Nanobody mutations at the surface of an archaeal VapC toxin

The target was an archaeal VapC family toxin from a type II toxin-antitoxin system. The site was mainly a helical face, with an adjoining strand and nearby loops. All structures and binding effects described here came from computation, not experiment.

Target sequence: MNSRFVIDTHSWVEYLLGSKGGEKAREYIEGGNGLTPSIVLAELRRWYLKEIEAGRRHELEMQKHMAFIESVTQVVPLDASLALKAGETDFLMKKRIRRWPLADSVIYATAKSRAAQVVSGDPHFKGLEDVIFVG

Starting nanobody sequence: QVQLQESGGGLVQPGGSLRLSCIASGRTSSLFVMGWFRQVPGKERTFVSGIIWSNGISYYVNSVKGRFTISRDRAKNTVYLQMNSLKPEDTAVYYCAAKLTGGTPKYWGQGTQVTVSS

Computed backbone of the complex, before any changes:
Amino acid sequence: MNSRFVIDTHSWVEYLLGSKGGEKAREYIEGGNGLTPSIVLAELRRWYLKEIEAGRRHELEMQKHMAFIESVTQVVPLDASLALKAGETDFLMKKRIRRWPLADSVIYATAKSRAAQVVSGDPHFKGLEDVIFVG
Amino acid sequence: QVQLQESGGGLVQPGGSLRLSCIASGRTSSLFVMGWFRQVPGKERTFVSGIIWSNGISYYVNSVKGRFTISRDRAKNTVYLQMNSLKPEDTAVYYCAAKLTGGTPKYWGQGTQVTVSS
Repeated sequence: MNSRFVIDTHSWVEYLLGSKGGEKAREYIEGGNGLTPSIVLAELRRWYLKEIEAGRRHELEMQKHMAFIESVTQVVPLDASLALKAGETDFLMKKRIRRWPLADSVIYATAKSRAAQVVSGDPHFKGLEDVIFVG
Repeated sequence: QVQLQESGGGLVQPGGSLRLSCIASGRTSSLFVMGWFRQVPGKERTFVSGIIWSNGISYYVNSVKGRFTISRDRAKNTVYLQMNSLKPEDTAVYYCAAKLTGGTPKYWGQGTQVTVSS
């Protein structure tokens, strides 16, 4: 049984930009056992559109990177069962971590539902159970 | 349904070159991306390179950038992988893959063996 890894938005951005944090995430992204929650695609799309509007990036780069993500990892959709679990996660995590976002709850719940670890450089995940911190 | 047939694998010395081909047949009008994966025995199949069918934009994992080139011929429904500067760690079974518009799953070929050895 191979370990599985949920790749969050921060790790994807770092990897696609080629930063030090992205280098640490490489083996989890490229190793064949990577999972990308569909909420991460939504966040990445928004990030690219803002970058394109600002003139910092080109639309063709966004198309390439979105195709890459779907090629390299398995996209995990947010169905009703997972969404309800994410809501419960969100309720509990907001008691522990100020400014814990709902998107992180979806990511964390996706990992739990797949017996996977979250790969993240986001400080919100540092020190949490079942997290490989790459920050 | 799409069927994929690879060819072009073989034995080559380090530093050598090979060209893989993959012909798609069936419902090819909906092709979104085609690409290549590789698998070493005992390990998961990992992505190598892909190409967006409509506009020809190519993409690669970092370990093959600068050495491998993916290309396509839309008239022949064929994707190619030119592999240069081959290294022993490139030894694997190479699988052609295709994805249609609208979603999953990926369609797979049967695989072609590439062995890089002195």

Numbering runs sequentially along each chain, not by an antibody scheme. The nanobody's CDR2 lay along the target helix from Leu60 to Ser71, its framework Phe47 met target Phe68, Ser71 and Val72, and its CDR3 Lys99 formed a salt bridge with target Glu70. Each candidate carried one nanobody mutation and was compared with the incumbent, the best design up to that point.

The first candidate changed Ile52 to Phe in CDR2, where the isoleucine rested against target Gln63 and Ala67. It was predicted to bind much more weakly, and no reliable binding mode emerged. An aromatic ring may be too bulky this close to the helix.

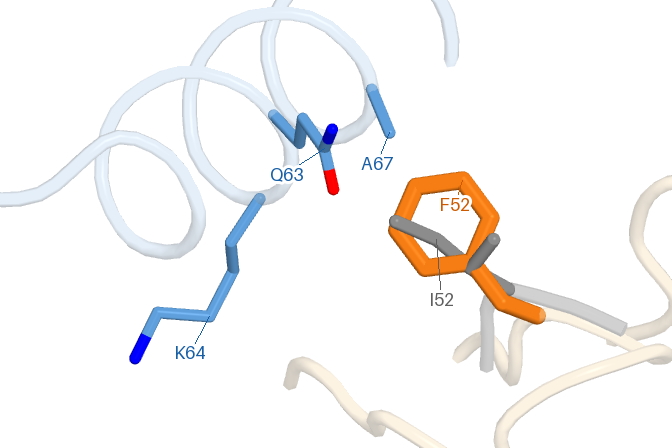
Ile52 to Phe near target Gln63, Lys64 and Ala67, with the old side chain gray, the new one orange and target residues blue. Throughout, dashed lines are the polar contacts of just the one model drawn; some don't hold up in repeat predictions, and the text doesn't count them.

Tyr59 to Arg replaced a CDR2 ring that lay against target Lys64, Ala67 and Phe68 and hydrogen-bonded to Ser71. This was predicted to weaken binding greatly, and the nanobody could not be placed with certainty. A flexible, charged chain is probably a poor cover for this largely nonpolar patch.

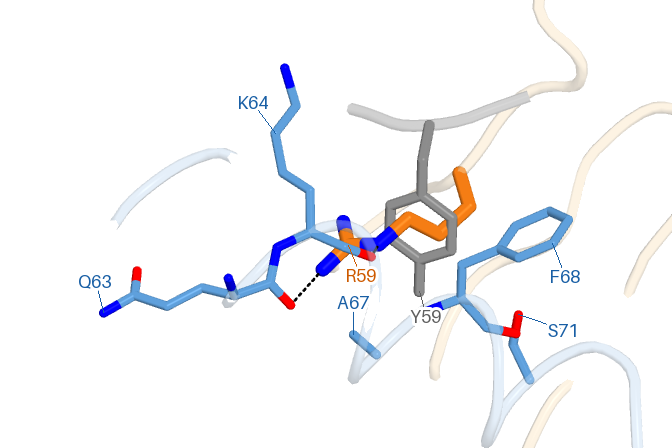
Tyr59 to Arg beside target Gln63, Lys64, Ala67, Phe68 and Ser71.

In CDR1, Val33 to Ile enlarged a residue that only grazed target Ala67. The candidate was predicted to bind more tightly and became the incumbent. Ile33 lightly touched both Ala67 and Ser71, while nanobody Lys106 gained hydrogen bonds to the backbone of target Ser71 and Thr73. The added carbon may have filled a small gap and helped CDR3 settle against the target.

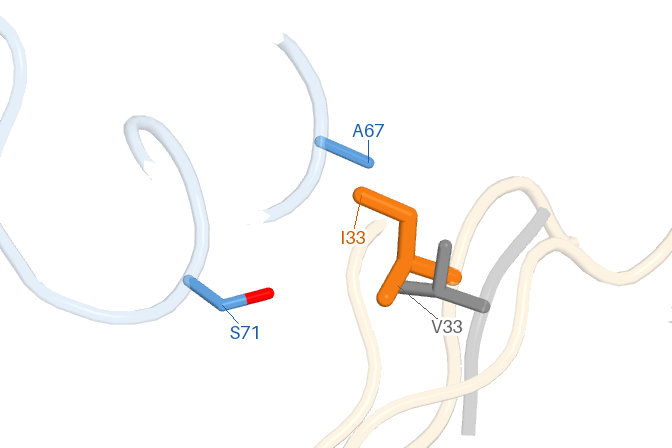
Val33 to Ile near target Ala67 and Ser71.

Asn55 to Ile removed the CDR2 amide that hydrogen-bonded to target Gln63. The result was expected to be a weaker binder. Isoleucine made only glancing contact with Gln63, and nanobody Lys106 lost its bond to the target Ser71 backbone. The polar contact had apparently been given up without useful packing in return.

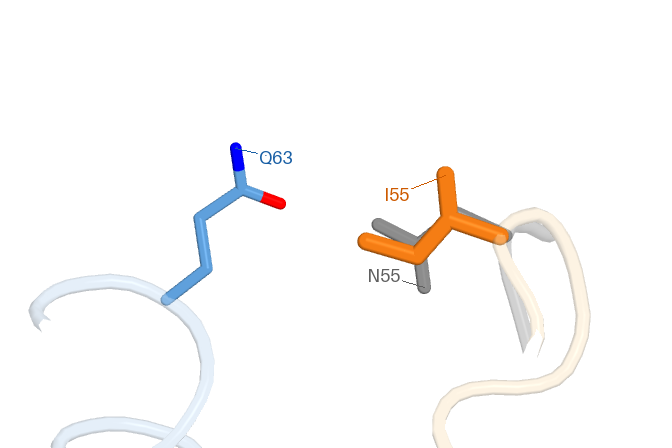
Asn55 to Ile next to target Gln63.

Ile33 to His altered the recently introduced residue, which brushed target Ala67 and Ser71. The candidate was predicted to bind far more weakly and had no well-defined position on the target. A rigid, polar ring may not fit a space that accepted valine and isoleucine.

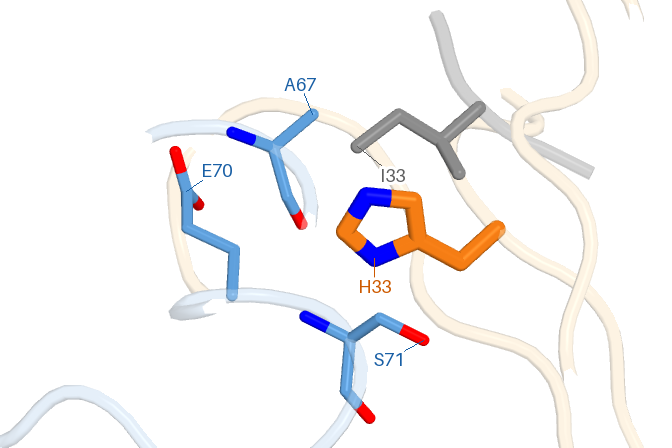
Ile33 to His near target Ala67, Glu70 and Ser71.

Tyr59 to Asn put a short amide in place of the ring spanning target Lys64, Ala67, Phe68 and Ser71. It was predicted to weaken binding sharply. Asn59 bonded to the Lys64 backbone and still met Phe68, but no longer reached Ala67 or Ser71. Nanobody Phe32 and Ile33 gained contact with target Glu70, while Ile52 and Asn55 lost their hold on target Gln63. The interface seemed to have shifted without the ring's support.

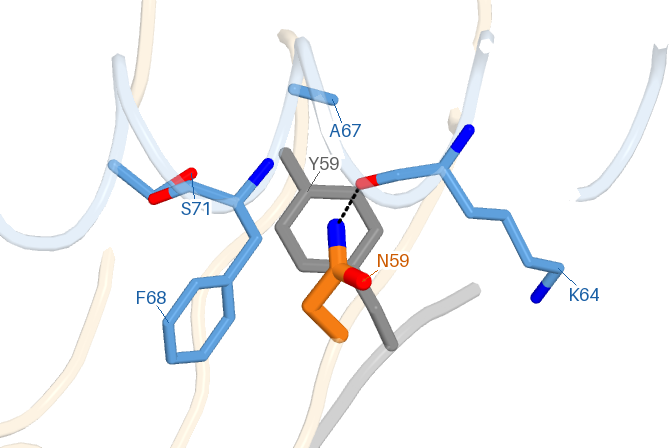
Tyr59 to Asn beside target Lys64, Ala67, Phe68 and Ser71.

Another candidate changed Tyr59 to Lys, at the same contact with target Lys64, Ala67, Phe68 and Ser71. It was expected to be a much weaker binder, and its placement was uncertain. Lysine lacks a flat packing surface and could bring a positive charge close to target Lys64.

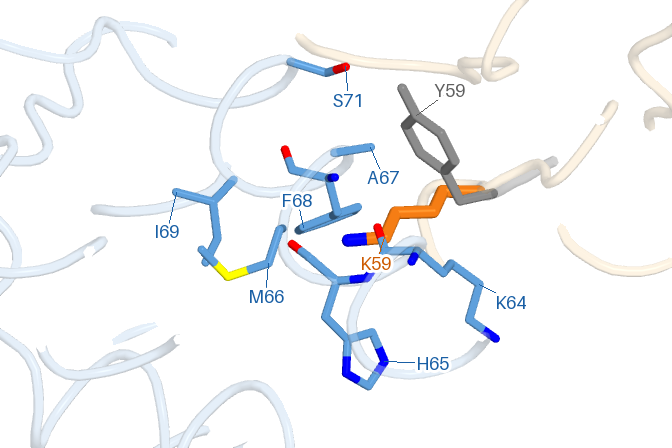
Tyr59 to Lys laid onto the earlier design's pose, with target Lys64 through Ile69 and Ser71.

Ile52 to Lys introduced a charge where the nanobody pressed against target Gln63 and Ala67. This was predicted to weaken binding severely, and no dependable complex was obtained. Burying a long, charged side chain against alanine would likely be costly.

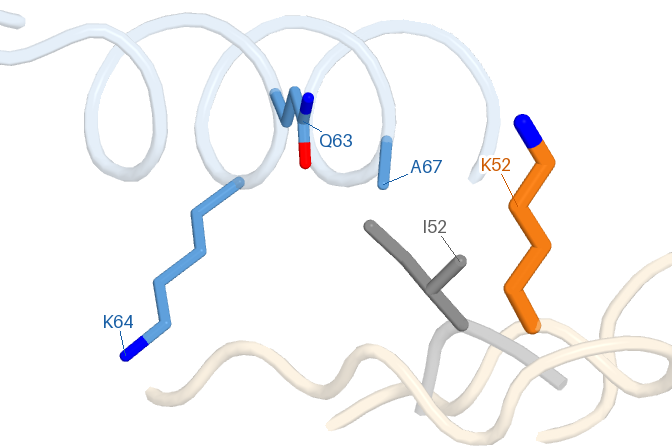
Ile52 to Lys near target Gln63, Lys64 and Ala67.

In CDR3, Pro105 to Glu changed a residue with no persistent target contact. The candidate was predicted to bind more tightly and took over as the incumbent, carrying Ile33 with it. Glu105 only skimmed target Gln74. Nanobody Tyr59 added packing against target Ser71, while framework Glu44 lost contact with target Asn33. These small changes did not clearly explain the gain, though removing proline may have freed the backbone beside nanobody Lys106.

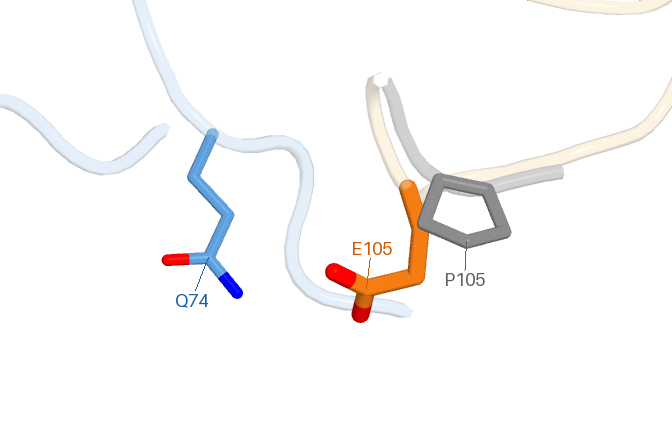
Pro105 to Glu near target Gln74.

Asn55 to Leu revisited the hydrogen bond to target Gln63. The candidate was predicted to bind about as tightly as the incumbent and was not kept. Leucine packed against Gln63, and nanobody Ile33, Glu44 and Lys99 gained packing on target Ala67, Asn33 and Glu70, respectively. The hydrogen bond therefore seemed replaceable. Leucine branches farther from the backbone than isoleucine, which may let it sit better here.

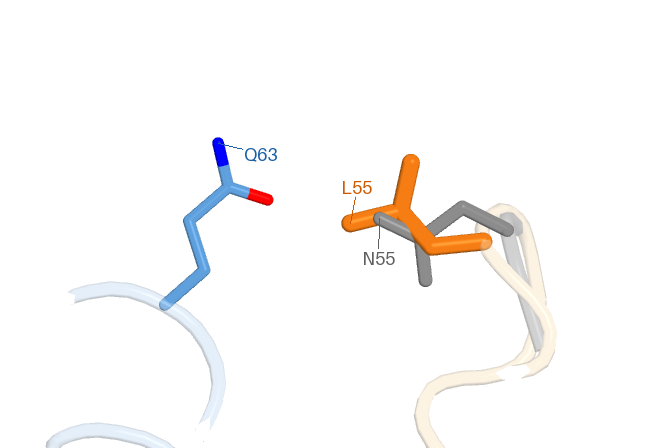
Asn55 to Leu next to target Gln63.

Thr101 to Ser removed a methyl group from a CDR3 residue that made no lasting contact with the target. It was predicted to leave binding essentially unchanged, and the incumbent stood. Serine also stayed clear of the target, which probably explains the tolerance. Nanobody Ile33 and Lys99 again gained packing on target Ala67 and Glu70, without evident benefit.

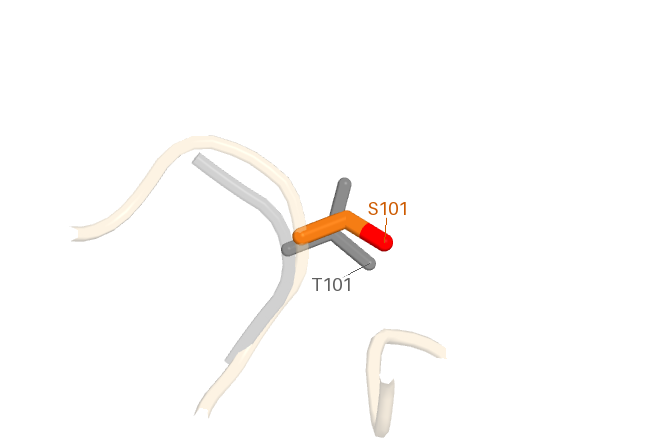
Thr101 to Ser, with no target residue close enough to be drawn.

Ile57 to Met exchanged the CDR2 side chain resting on target Leu60 and Lys64. The candidate was expected to be a comparable binder, so Ile57 stayed. Methionine kept both contacts, suggesting that either hydrophobic shape could cover the leucine and the lysine's carbon chain.

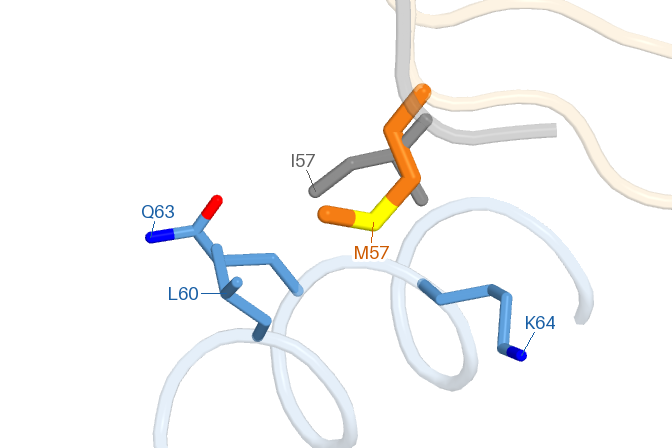
Ile57 to Met near target Leu60, Gln63 and Lys64.

Tyr59 to Arg was then made in the incumbent carrying Ile33 and Glu105, where the tyrosine lay against target Lys64, Ala67, Phe68 and Ser71 and bonded to the serine. Once more it was predicted to bind far more weakly, with no trustworthy placement. The two retained mutations apparently could not compensate for the ring.

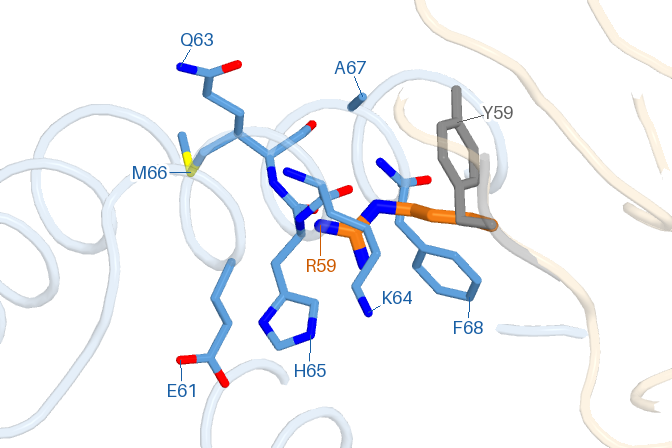
Tyr59 to Arg laid onto the earlier design's pose, with target Glu61 and Gln63 through Phe68.

Lys106 to Thr shortened a CDR3 side chain that lay against target Ser71 and hydrogen-bonded to the backbone of Glu70, Ser71 and Thr73. The mutation was predicted to weaken binding drastically, leaving the complex poorly defined. Backbone carbonyls exposed near the end of a helix attract a lysine's ammonium group, and threonine probably lacked both the reach and the charge.

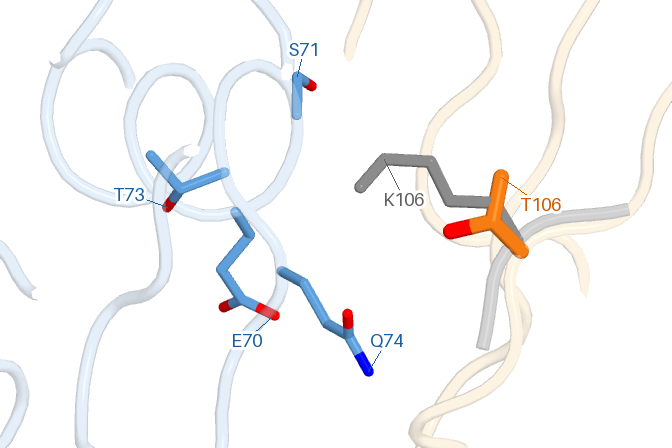
Lys106 to Thr laid onto the earlier design's pose, with target Glu70, Ser71, Thr73 and Gln74.

Ile52 to Val trimmed one carbon from the contact with target Gln63 and Ala67. This candidate was expected to be a far weaker binder. Valine lost Gln63 and scarcely reached Ala67, although nanobody Ile57 picked up Gln63 and Glu44 regained target Asn33. Together with the phenylalanine and lysine results, this suggested a space closely matched to isoleucine.

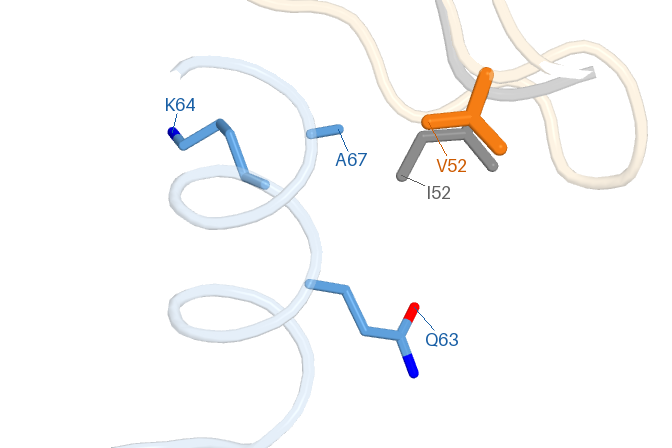
Ile52 to Val near target Gln63, Lys64 and Ala67.

Lys106 to Gln placed a neutral amide where the lysine bonded to the backbone of target Glu70, Ser71 and Thr73. It was predicted to bind much more weakly, and no convincing arrangement was found. Glutamine can donate hydrogen bonds, so lysine's charge, extra length or both seemed to matter.

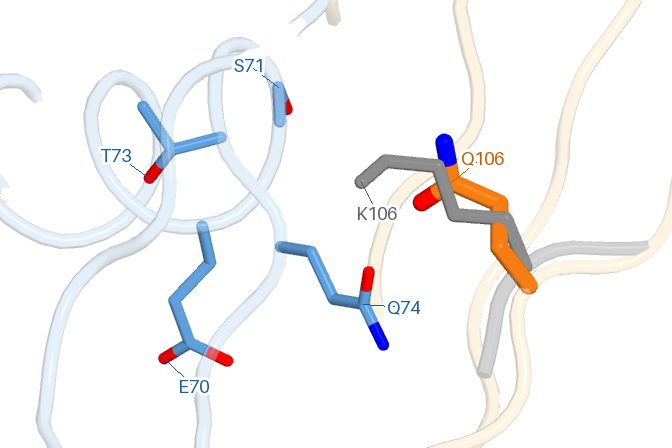
Lys106 to Gln laid onto the earlier design's pose, with target Glu70, Ser71, Thr73 and Gln74.

Tyr59 to Trp enlarged the ring that covered target Lys64, Ala67 and Phe68 and bonded to Ser71. This was predicted to weaken binding, though less severely than the other replacements there. Tryptophan retained the first three contacts but lost Ser71, while nanobody Ile33 and Lys99 gained packing on target Ala67 and Glu70. An aromatic surface appeared to supply much of what the position needed, with tyrosine's size and hydroxyl adding the rest.

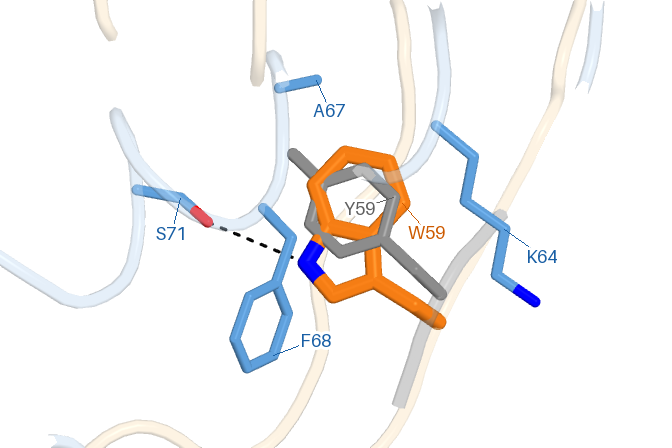
Tyr59 to Trp beside target Lys64, Ala67, Phe68 and Ser71.

Glu105 to Ser removed the acidic side chain that grazed target Gln74. The candidate was predicted to bind about equally well, and Glu105 was retained. Serine made no regular target contact, so the earlier gain probably owed more to losing proline than to adding glutamate.

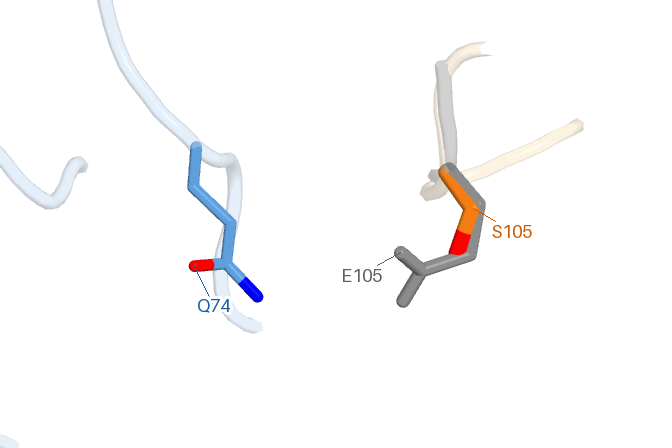
Glu105 to Ser near target Gln74.

The best design overall combined Val33 to Ile with Pro105 to Glu. It was predicted to bind much more tightly than the starting nanobody, through a confidently modelled interface.

Final nanobody sequence: QVQLQESGGGLVQPGGSLRLSCIASGRTSSLFIMGWFRQVPGKERTFVSGIIWSNGISYYVNSVKGRFTISRDRAKNTVYLQMNSLKPEDTAVYYCAAKLTGGTEKYWGQGTQVTVSS

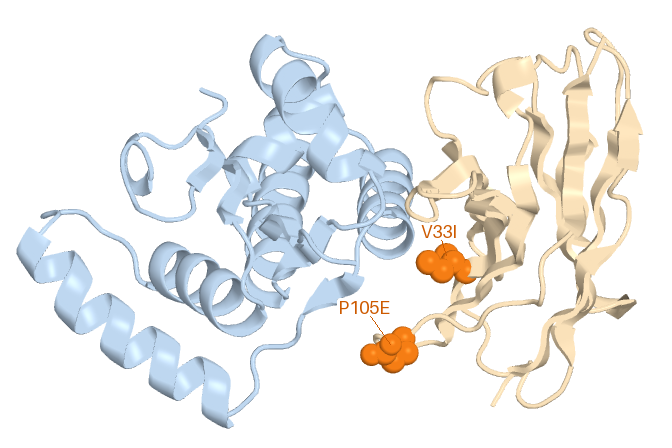
The whole final complex, with the target pale blue, the nanobody pale orange and the side chains that differ from the start as orange spheres.

For this target, the predictions favored three nanobody anchors: isoleucine at 52 against target Gln63 and Ala67, tyrosine at 59 across target Lys64, Ala67, Phe68 and Ser71, and lysine at 106 reaching the target backbone at Glu70, Ser71 and Thr73. Nanobody Phe47 and the Lys99 salt bridge persisted but were never varied. Around the anchors, the predictions favored isoleucine at 33 and glutamate or serine over proline at 105. They tolerated asparagine or leucine at 55, isoleucine or methionine at 57, and threonine or serine at 101. They argued against positive charge at 52 or 59, resizing either of those side chains, a shorter neutral residue at 106, histidine at 33 and isoleucine at 55.